# Fitting a nanobody to an addiction module antidote protein

Let's begin with the surface that the binder covers. Our target is an addiction module antidote protein, and the patch in question is mostly helical, with a little loop alongside. It offers a mixed chemistry of aromatic rings, small hydrophobic groups, and polar and charged side chains. Facing it is a nanobody, a single antibody domain of 116 residues.

Here is the target: MTAKVETASIAVSIKAEGTLIPTTEQLLDELSKVVSEALNGTSYHALSKKTGVNVRTLYAIKNNELANPRIDTVLKILQALGKKLIIVDNW

And here is the starting nanobody: EVKLVESGGGLVQPGGSLRLSCAASGSGVRMSYAGWYRQTPGKQRDLVADIEDDGNTDYGDSVKGRFTISRDNTKNTVYLQMNSLKPEDTAVYYCYGFDSSNNEYWGQGTQVTVSS

Modelled complex:
Amino acid sequence: MTAKVETASIAVSIKAEGTLIPTTEQLLDELSKVVSEALNGTSYHALSKKTGVNVRTLYAIKNNELANPRIDTVLKILQALGKKLIIVDNW
Amino acid sequence: EVKLVESGGGLVQPGGSLRLSCAASGSGVRMSYAGWYRQTPGKQRDLVADIEDDGNTDYGDSVKGRFTISRDNTKNTVYLQMNSLKPEDTAVYYCYGFDSSNNEYWGQGTQVTVSS
């Protein structure tokens, strides 16, 4: 009777498709990249409607011209574009 | 002090043309982003056309092929050429933009009416 092993192996399945963001500068760069990639398939106006973030703010983020975006702005953008933030231990 | 001044609105028959102008008053102001939005009673402002400093343009679906946005940086002015006008183009047209210092500006609006 060896049928019990399957349950343990399911718990180990991990998808590593994230970007590590340890600094503010890296967050701002990643936001700029995410917004730029979204704009390849849409307009500023359409992205503004999708995210709930005004065009001026999206423009500033895309061009890395907004030094301190509000955390709710960051989350609106990421959530609307199918991204998540994950908190992990650091060493 | 910077202000956006719209001109060129008015009454026109279906199939006609109008050209809207939006001049930014004030020395030294350069718009990173400028555009035209329109609003009918009871609805939110909707994009008509925009233009970025690099010349990149976009249009609302209902105006593609009929409207053309352009800019003259020496006059600090944005234009909207509206051709083949339809009754559904009737709205208040607002000029919008922001400069390189991230200051935002709206015009007062100009009425465009397309009617027989």

Residues are numbered sequentially along each chain, so the nanobody's numbers follow no antibody scheme. Every structure and binding effect we discuss is a computed estimate, and only experiments could confirm it.

At the outset, all three of the nanobody's binding loops take part. In CDR1, Ser32 lies against target Tyr59, and Tyr33 against target Val55. In CDR2, Asp58 touches target Ser43 and forms a hydrogen bond with it. In CDR3, Phe98 spans target Val55, Arg56 and Tyr59, while Asn102 and Glu104 both engage that same arginine. The framework joins in through Tyr37 and Leu47, which rest on target His45.

Each trial makes a change to the best design so far and is compared with that design.

## CDR3 and the surroundings of target Arg56

Trial 1 is p.Glu104Lys, and it ranks lower than the starting design. The binder's glutamate forms a salt bridge with target Arg56, pairing a negative charge with a positive one. The lysine variant has no reliably predicted pose, so we cannot read its contacts, but a reasonable inference is that attraction gives way to repulsion. Glu104 stays.

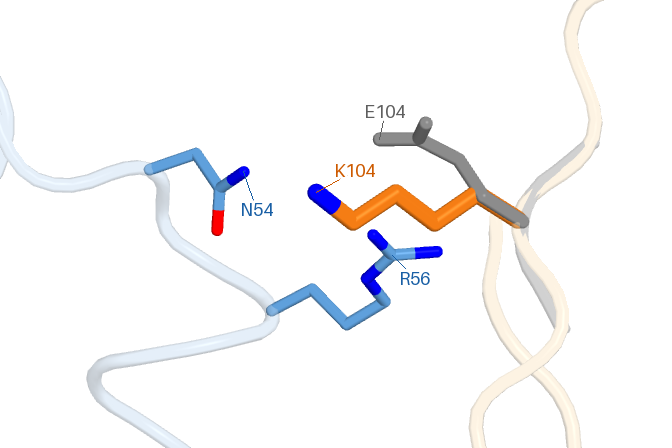
The p.Glu104Lys variant is laid onto the earlier design's pose, with the old side chain gray, the new one orange, and target Asn54 and Arg56 blue. In every panel, a dashed line is a polar contact in that particular model; the text follows the consensus of the predictions, so the two can differ.

In trial 2, p.Phe98Val is predicted to be damaging. Phenylalanine spreads its ring across target Val55, Arg56 and Tyr59, whereas with valine the nanobody cannot be placed with confidence. Valine is hydrophobic too, but it is short and branched, and probably cannot cover the same stretch of helix. We stay with the starting design.

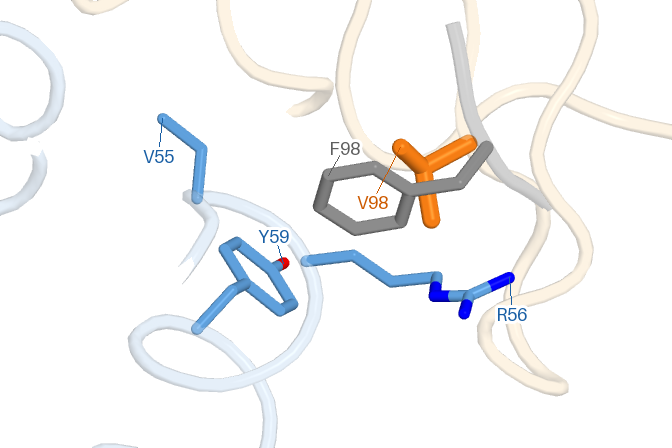
Here p.Phe98Val is overlaid on the earlier pose, beside target Val55, Arg56 and Tyr59.

Trial 3, p.Asn102Tyr, scores above the starting design. Asparagine touches target Arg56 and makes a backbone hydrogen bond with it. Tyrosine preserves those interactions, extends along target Tyr59, Ala60 and Glu65, and adds a hydrogen bond to Glu65. Its broad ring and polar tip seem well matched to a surface that runs from a helix out to an acidic loop residue. This becomes the best design so far.

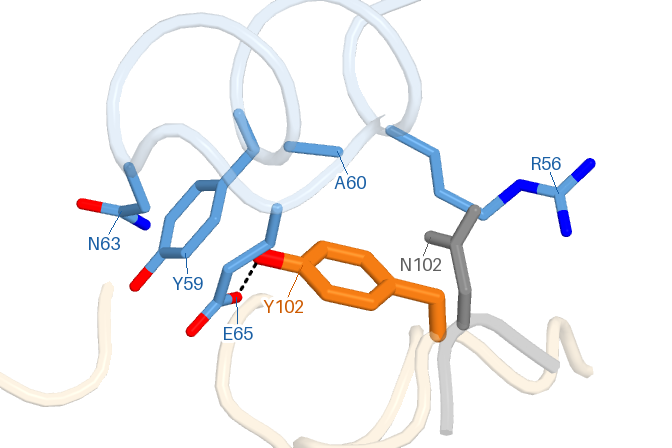
The change p.Asn102Tyr appears with target Arg56, Tyr59, Ala60, Asn63 and Glu65.

## The loops around target Tyr44, Val55 and Tyr59

Trial 4 takes us to CDR1 with p.Tyr33Trp, which ranks far lower than the best design so far. The binder's tyrosine sits against target Val55, and with tryptophan no dependable pose emerges. Both side chains are aromatic, so the trouble may be the size or shape of the double ring. We keep Tyr33.

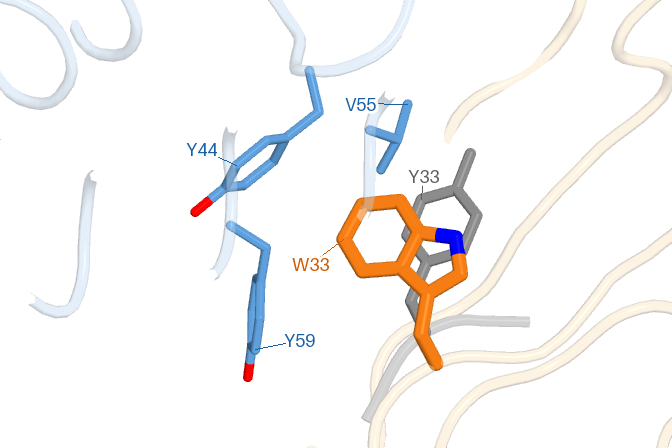
Target Tyr44, Val55 and Tyr59 are drawn around p.Tyr33Trp.

For trial 5, the change is p.Glu52Arg in CDR2, and predicted affinity is higher. Glutamate touches target Tyr44, while arginine reaches both Tyr44 and Tyr59. A long side chain ending in a flat, positive group is generally a good partner for aromatic rings, which may be what helps here.

Notice that the framework responds as well. Binder Tyr37 regains the contact with target His45 that it has in the starting design, and binder Asp46 picks up a hydrogen bond to that histidine. Some of the benefit could therefore arise away from the changed residue. We carry Arg52 forward together with Tyr102.

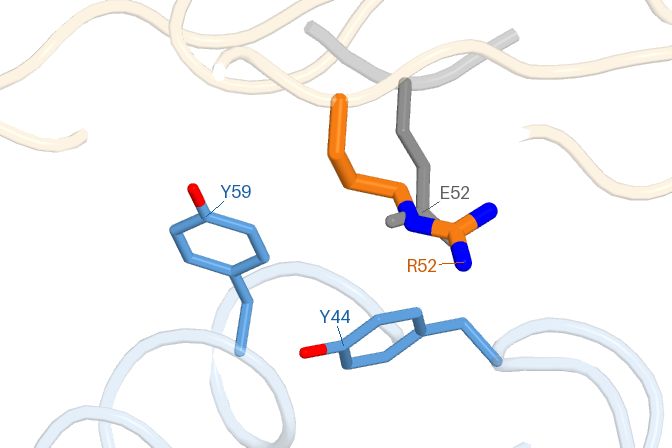
This view shows p.Glu52Arg with target Tyr44 and Tyr59.

Trial 6, p.Tyr102Asn, restores the original CDR3 residue and is computed to be unfavorable. Asparagine still touches target Arg56, but the contacts with target Tyr59, Ala60 and Glu65 disappear, as do the hydrogen bonds at this position. The tyrosine's wider reach apparently still matters with Arg52 present, and we retain it.

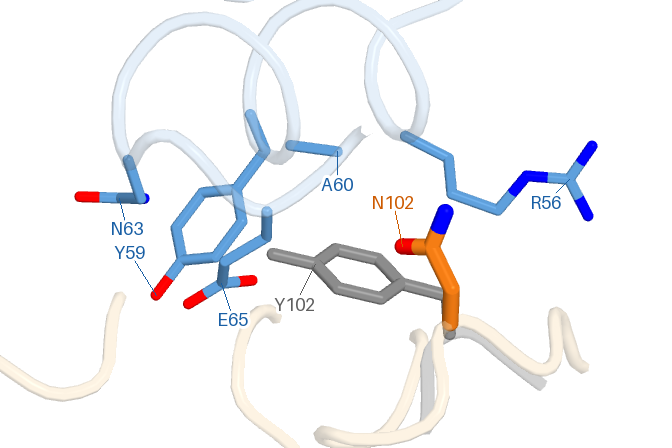
The change p.Tyr102Asn is set among target Arg56, Tyr59, Ala60, Asn63 and Glu65.

With p.Tyr33Pro, trial 7 scores below the best design so far. In that design, binder Tyr33 lies against target Tyr44 as well as Val55. Proline meets target Tyr59 instead, and the nanobody adopts a different pose. Because proline both removes the aromatic ring and constrains the backbone, we cannot say which effect is responsible. The change is dropped.

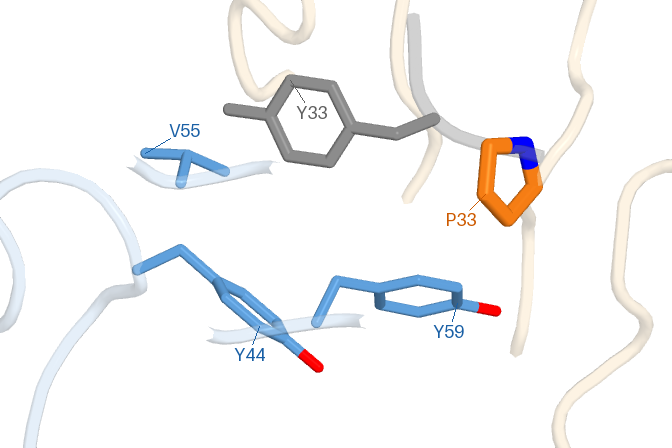
Here we see p.Tyr33Pro alongside target Tyr44, Val55 and Tyr59.

Trial 8 makes the change p.Tyr33Thr, predicted to be severely damaging. In place of tyrosine's contacts with target Tyr44 and Val55, we get a complex too uncertain to interpret. Threonine offers a hydroxyl on a much shorter side chain, which suggests that a hydroxyl alone cannot substitute for the ring. Tyr33 remains.

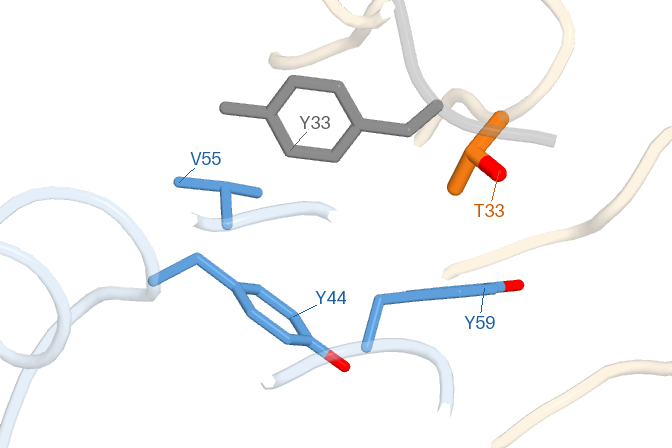
The close-up of p.Tyr33Thr includes target Tyr44, Val55 and Tyr59.

Back in CDR3, trial 9 introduces p.Phe98His and ranks far lower. Phenylalanine's contacts with target Val55, Arg56 and Tyr59 give way to an unresolved pose. Histidine keeps a ring, but a smaller and more polar one. Taken with the valine result, this suggests that the position needs both breadth and hydrophobicity, and Phe98 is kept.

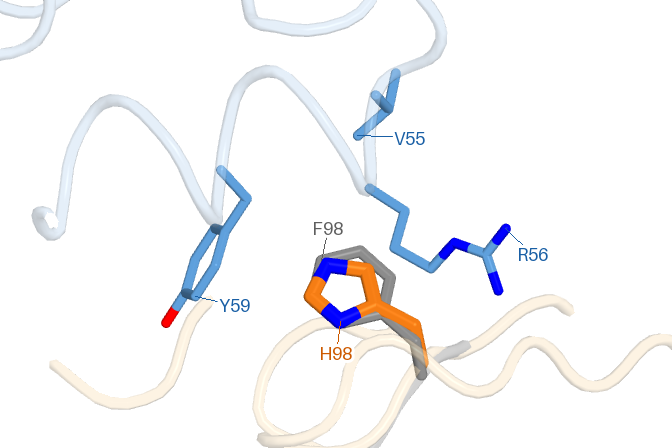
The p.Phe98His variant is superimposed on the earlier pose, with target Val55, Arg56 and Tyr59.

In trial 10, p.Tyr33Phe is predicted to be tolerated, ranking about level with the best design so far. Phenylalanine maintains the contacts with target Tyr44 and Val55 and also touches Tyr59, though that addition brings no clear gain. Since it is tyrosine without the hydroxyl, we can infer that the six-membered ring does most of the work. The design continues with tyrosine.

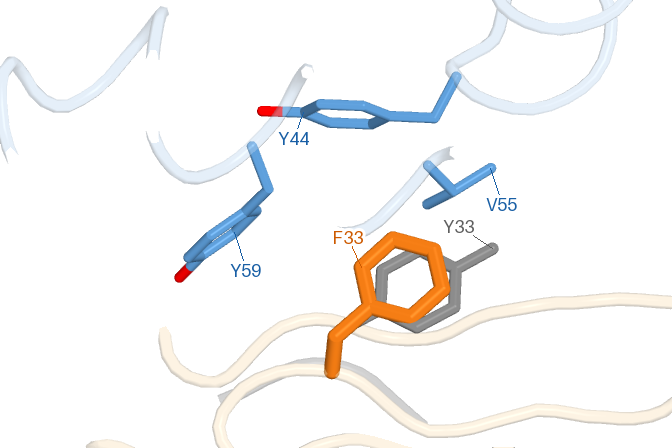
Target Tyr44, Val55 and Tyr59 accompany p.Tyr33Phe.

Trial 11 is p.Asp53Glu in CDR2, and predicted affinity is essentially unchanged. The binder's aspartate only grazes target Tyr59, and glutamate does the same. Lengthening the side chain while keeping its charge probably matters little at the rim of the interface. Asp53 stays in place.

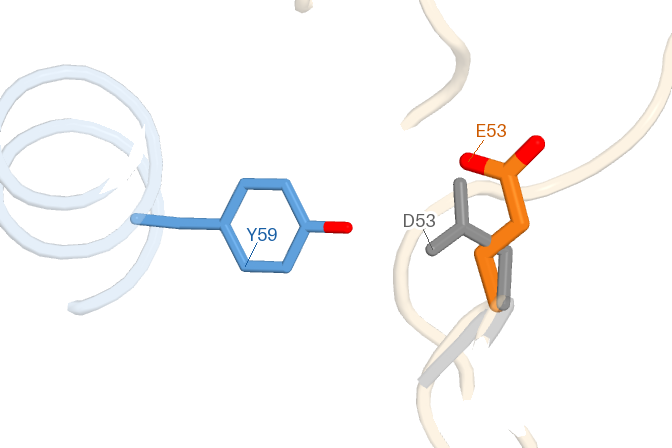
The change p.Asp53Glu is drawn next to target Tyr59.

The change in trial 12, p.Tyr33Arg, is computed to be strongly unfavorable. Where tyrosine nestles against target Tyr44 and Val55, arginine yields no trustworthy arrangement of the complex. A flexible, charged side chain is presumably a poor replacement for a compact ring beside a valine. Compare binder position 52, where arginine is favored next to the same Tyr44: sharing a neighbor does not give two positions the same preferences. We keep Tyr33.

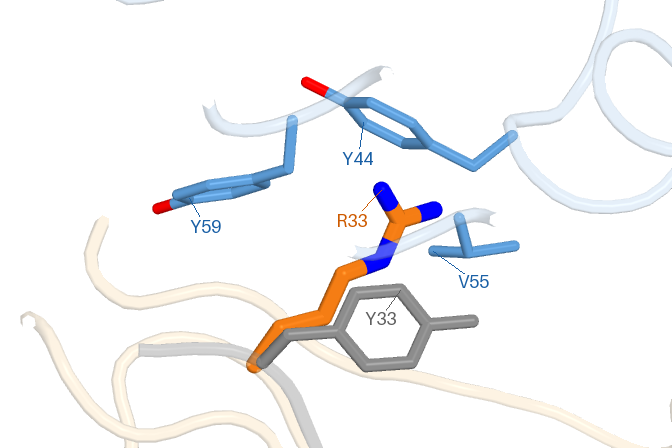
Laid onto the earlier pose, p.Tyr33Arg is shown with target Tyr44, Val55 and Tyr59.

## CDR1 and CDR3 along target Arg56 and Tyr59

Trial 13 brings p.Ser32His in CDR1, which ranks about the same as the best design so far. Serine touches target Tyr59, and so does histidine. There seems to be room for a larger side chain, but this polar ring gains no evident advantage from it, and the change is not carried forward.

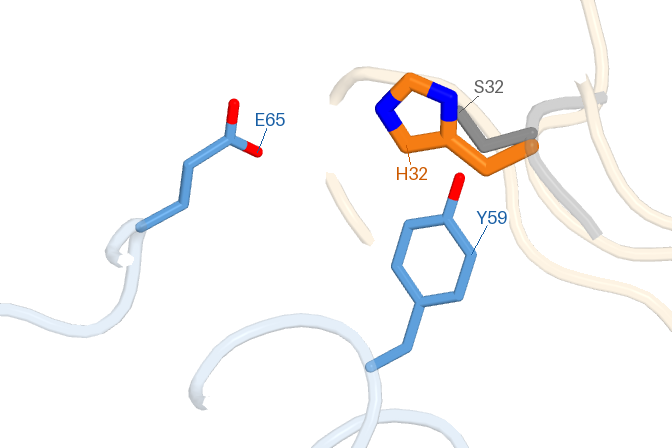
This close-up places p.Ser32His with target Tyr59 and Glu65.

In trial 14, p.Glu104Arg scores far below the best design so far. The CDR3 glutamate lies along target Arg56 and forms a salt bridge with it, while the arginine variant has no convincing pose. Lysine and arginine have now both ranked lower here, in different backgrounds, which supports the idea that this position should complement the target's positive charge. Glu104 is retained.

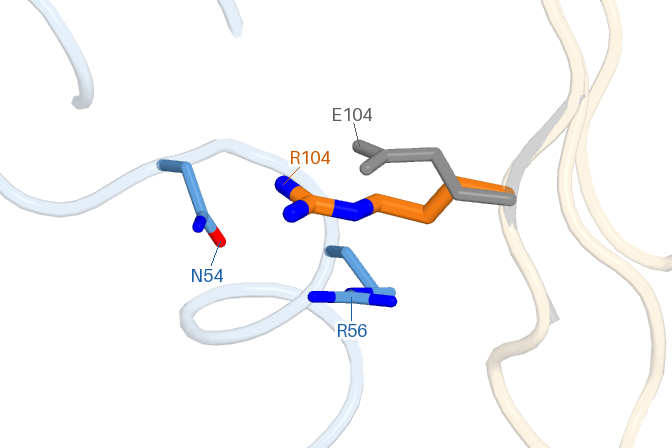
The p.Glu104Arg variant is overlaid on the earlier pose, near target Asn54 and Arg56.

Trial 15, p.Ser32Leu, is predicted to be advantageous. Leucine in CDR1 meets target Tyr59, just as serine does, so the contact partners alone do not explain the gain. One possibility is that a nonpolar side chain fits against the tyrosine ring better than either small, polar serine or larger, polar histidine. Leu32 joins Arg52 and Tyr102 in the best design so far.

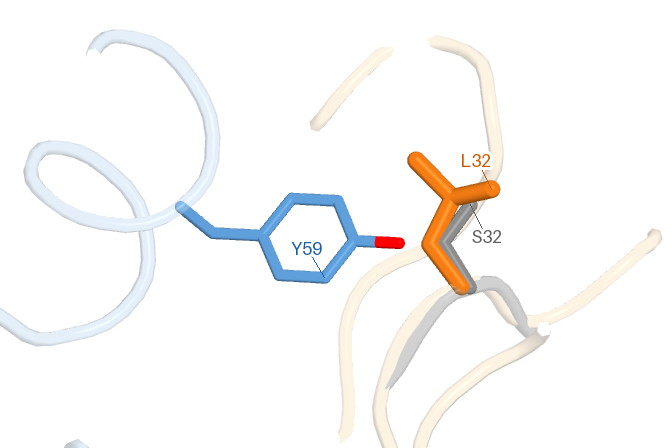
Target Tyr59 is shown beside p.Ser32Leu.

With p.Tyr102Ser in trial 16, predicted affinity is lower. Serine preserves the backbone hydrogen bond to target Arg56, but gives up tyrosine's close fit along Arg56, Tyr59, Ala60 and Glu65, and its hydrogen bond to Glu65. As with asparagine, the likely problem is a side chain too short to cover this surface. Tyr102 stays.

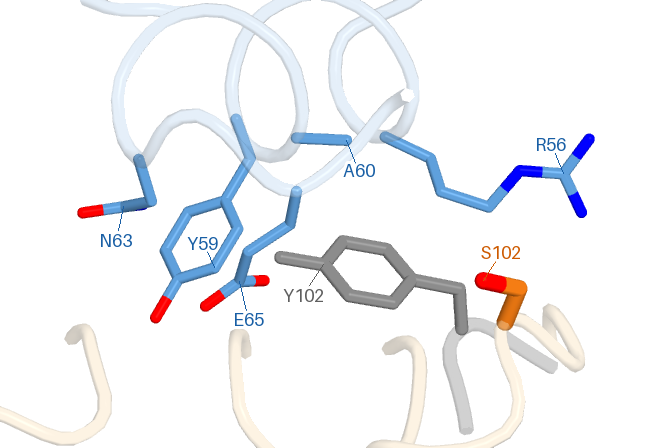
The change p.Tyr102Ser is displayed with target Arg56, Tyr59, Ala60, Asn63 and Glu65.

## The interface as a whole

The best design overall carries p.Ser32Leu + p.Glu52Arg + p.Asn102Tyr. It ranks far higher than the starting nanobody, although its interface is predicted with only moderate confidence.

Here is its sequence: EVKLVESGGGLVQPGGSLRLSCAASGSGVRMLYAGWYRQTPGKQRDLVADIRDDGNTDYGDSVKGRFTISRDNTKNTVYLQMNSLKPEDTAVYYCYGFDSSYNEYWGQGTQVTVSS

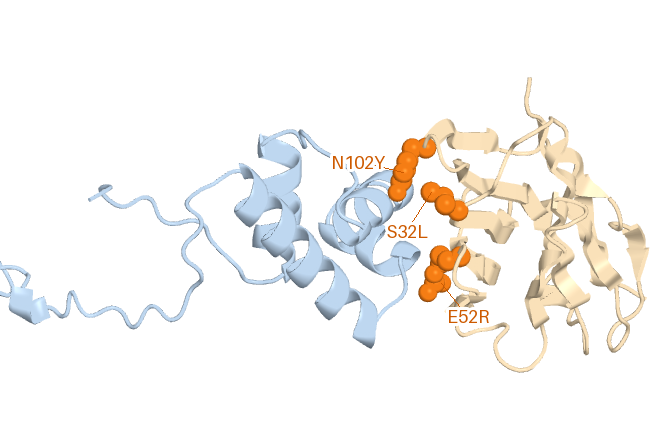
The whole final complex is shown with the target pale blue, the binder pale orange, and the side chains that differ from the start as orange spheres.

So what does this target want from a binder? Around target Arg56, the predictions favor a CDR3 that combines charge pairing with aromatic coverage: an acidic residue at 104, a broad hydrophobic ring at 98, and a tyrosine at 102 that reaches out to target Glu65.

Around target Tyr44, Val55 and Tyr59, they favor tyrosine or phenylalanine at binder position 33, arginine over glutamate at 52, and nonpolar leucine at 32. Binder position 53 accepts either acidic residue. Binder Tyr37, Asp46 and Leu47 meet target His45, and binder Asp58 touches target Ser43, but no trial tests what those positions prefer.

The predictions also tell us what to avoid in the binder: a positive charge at 104, a smaller or more polar side chain at 98, and a short one at 102. At 33, they disfavor tryptophan, proline, threonine and arginine alike, and point to a single six-membered aromatic ring.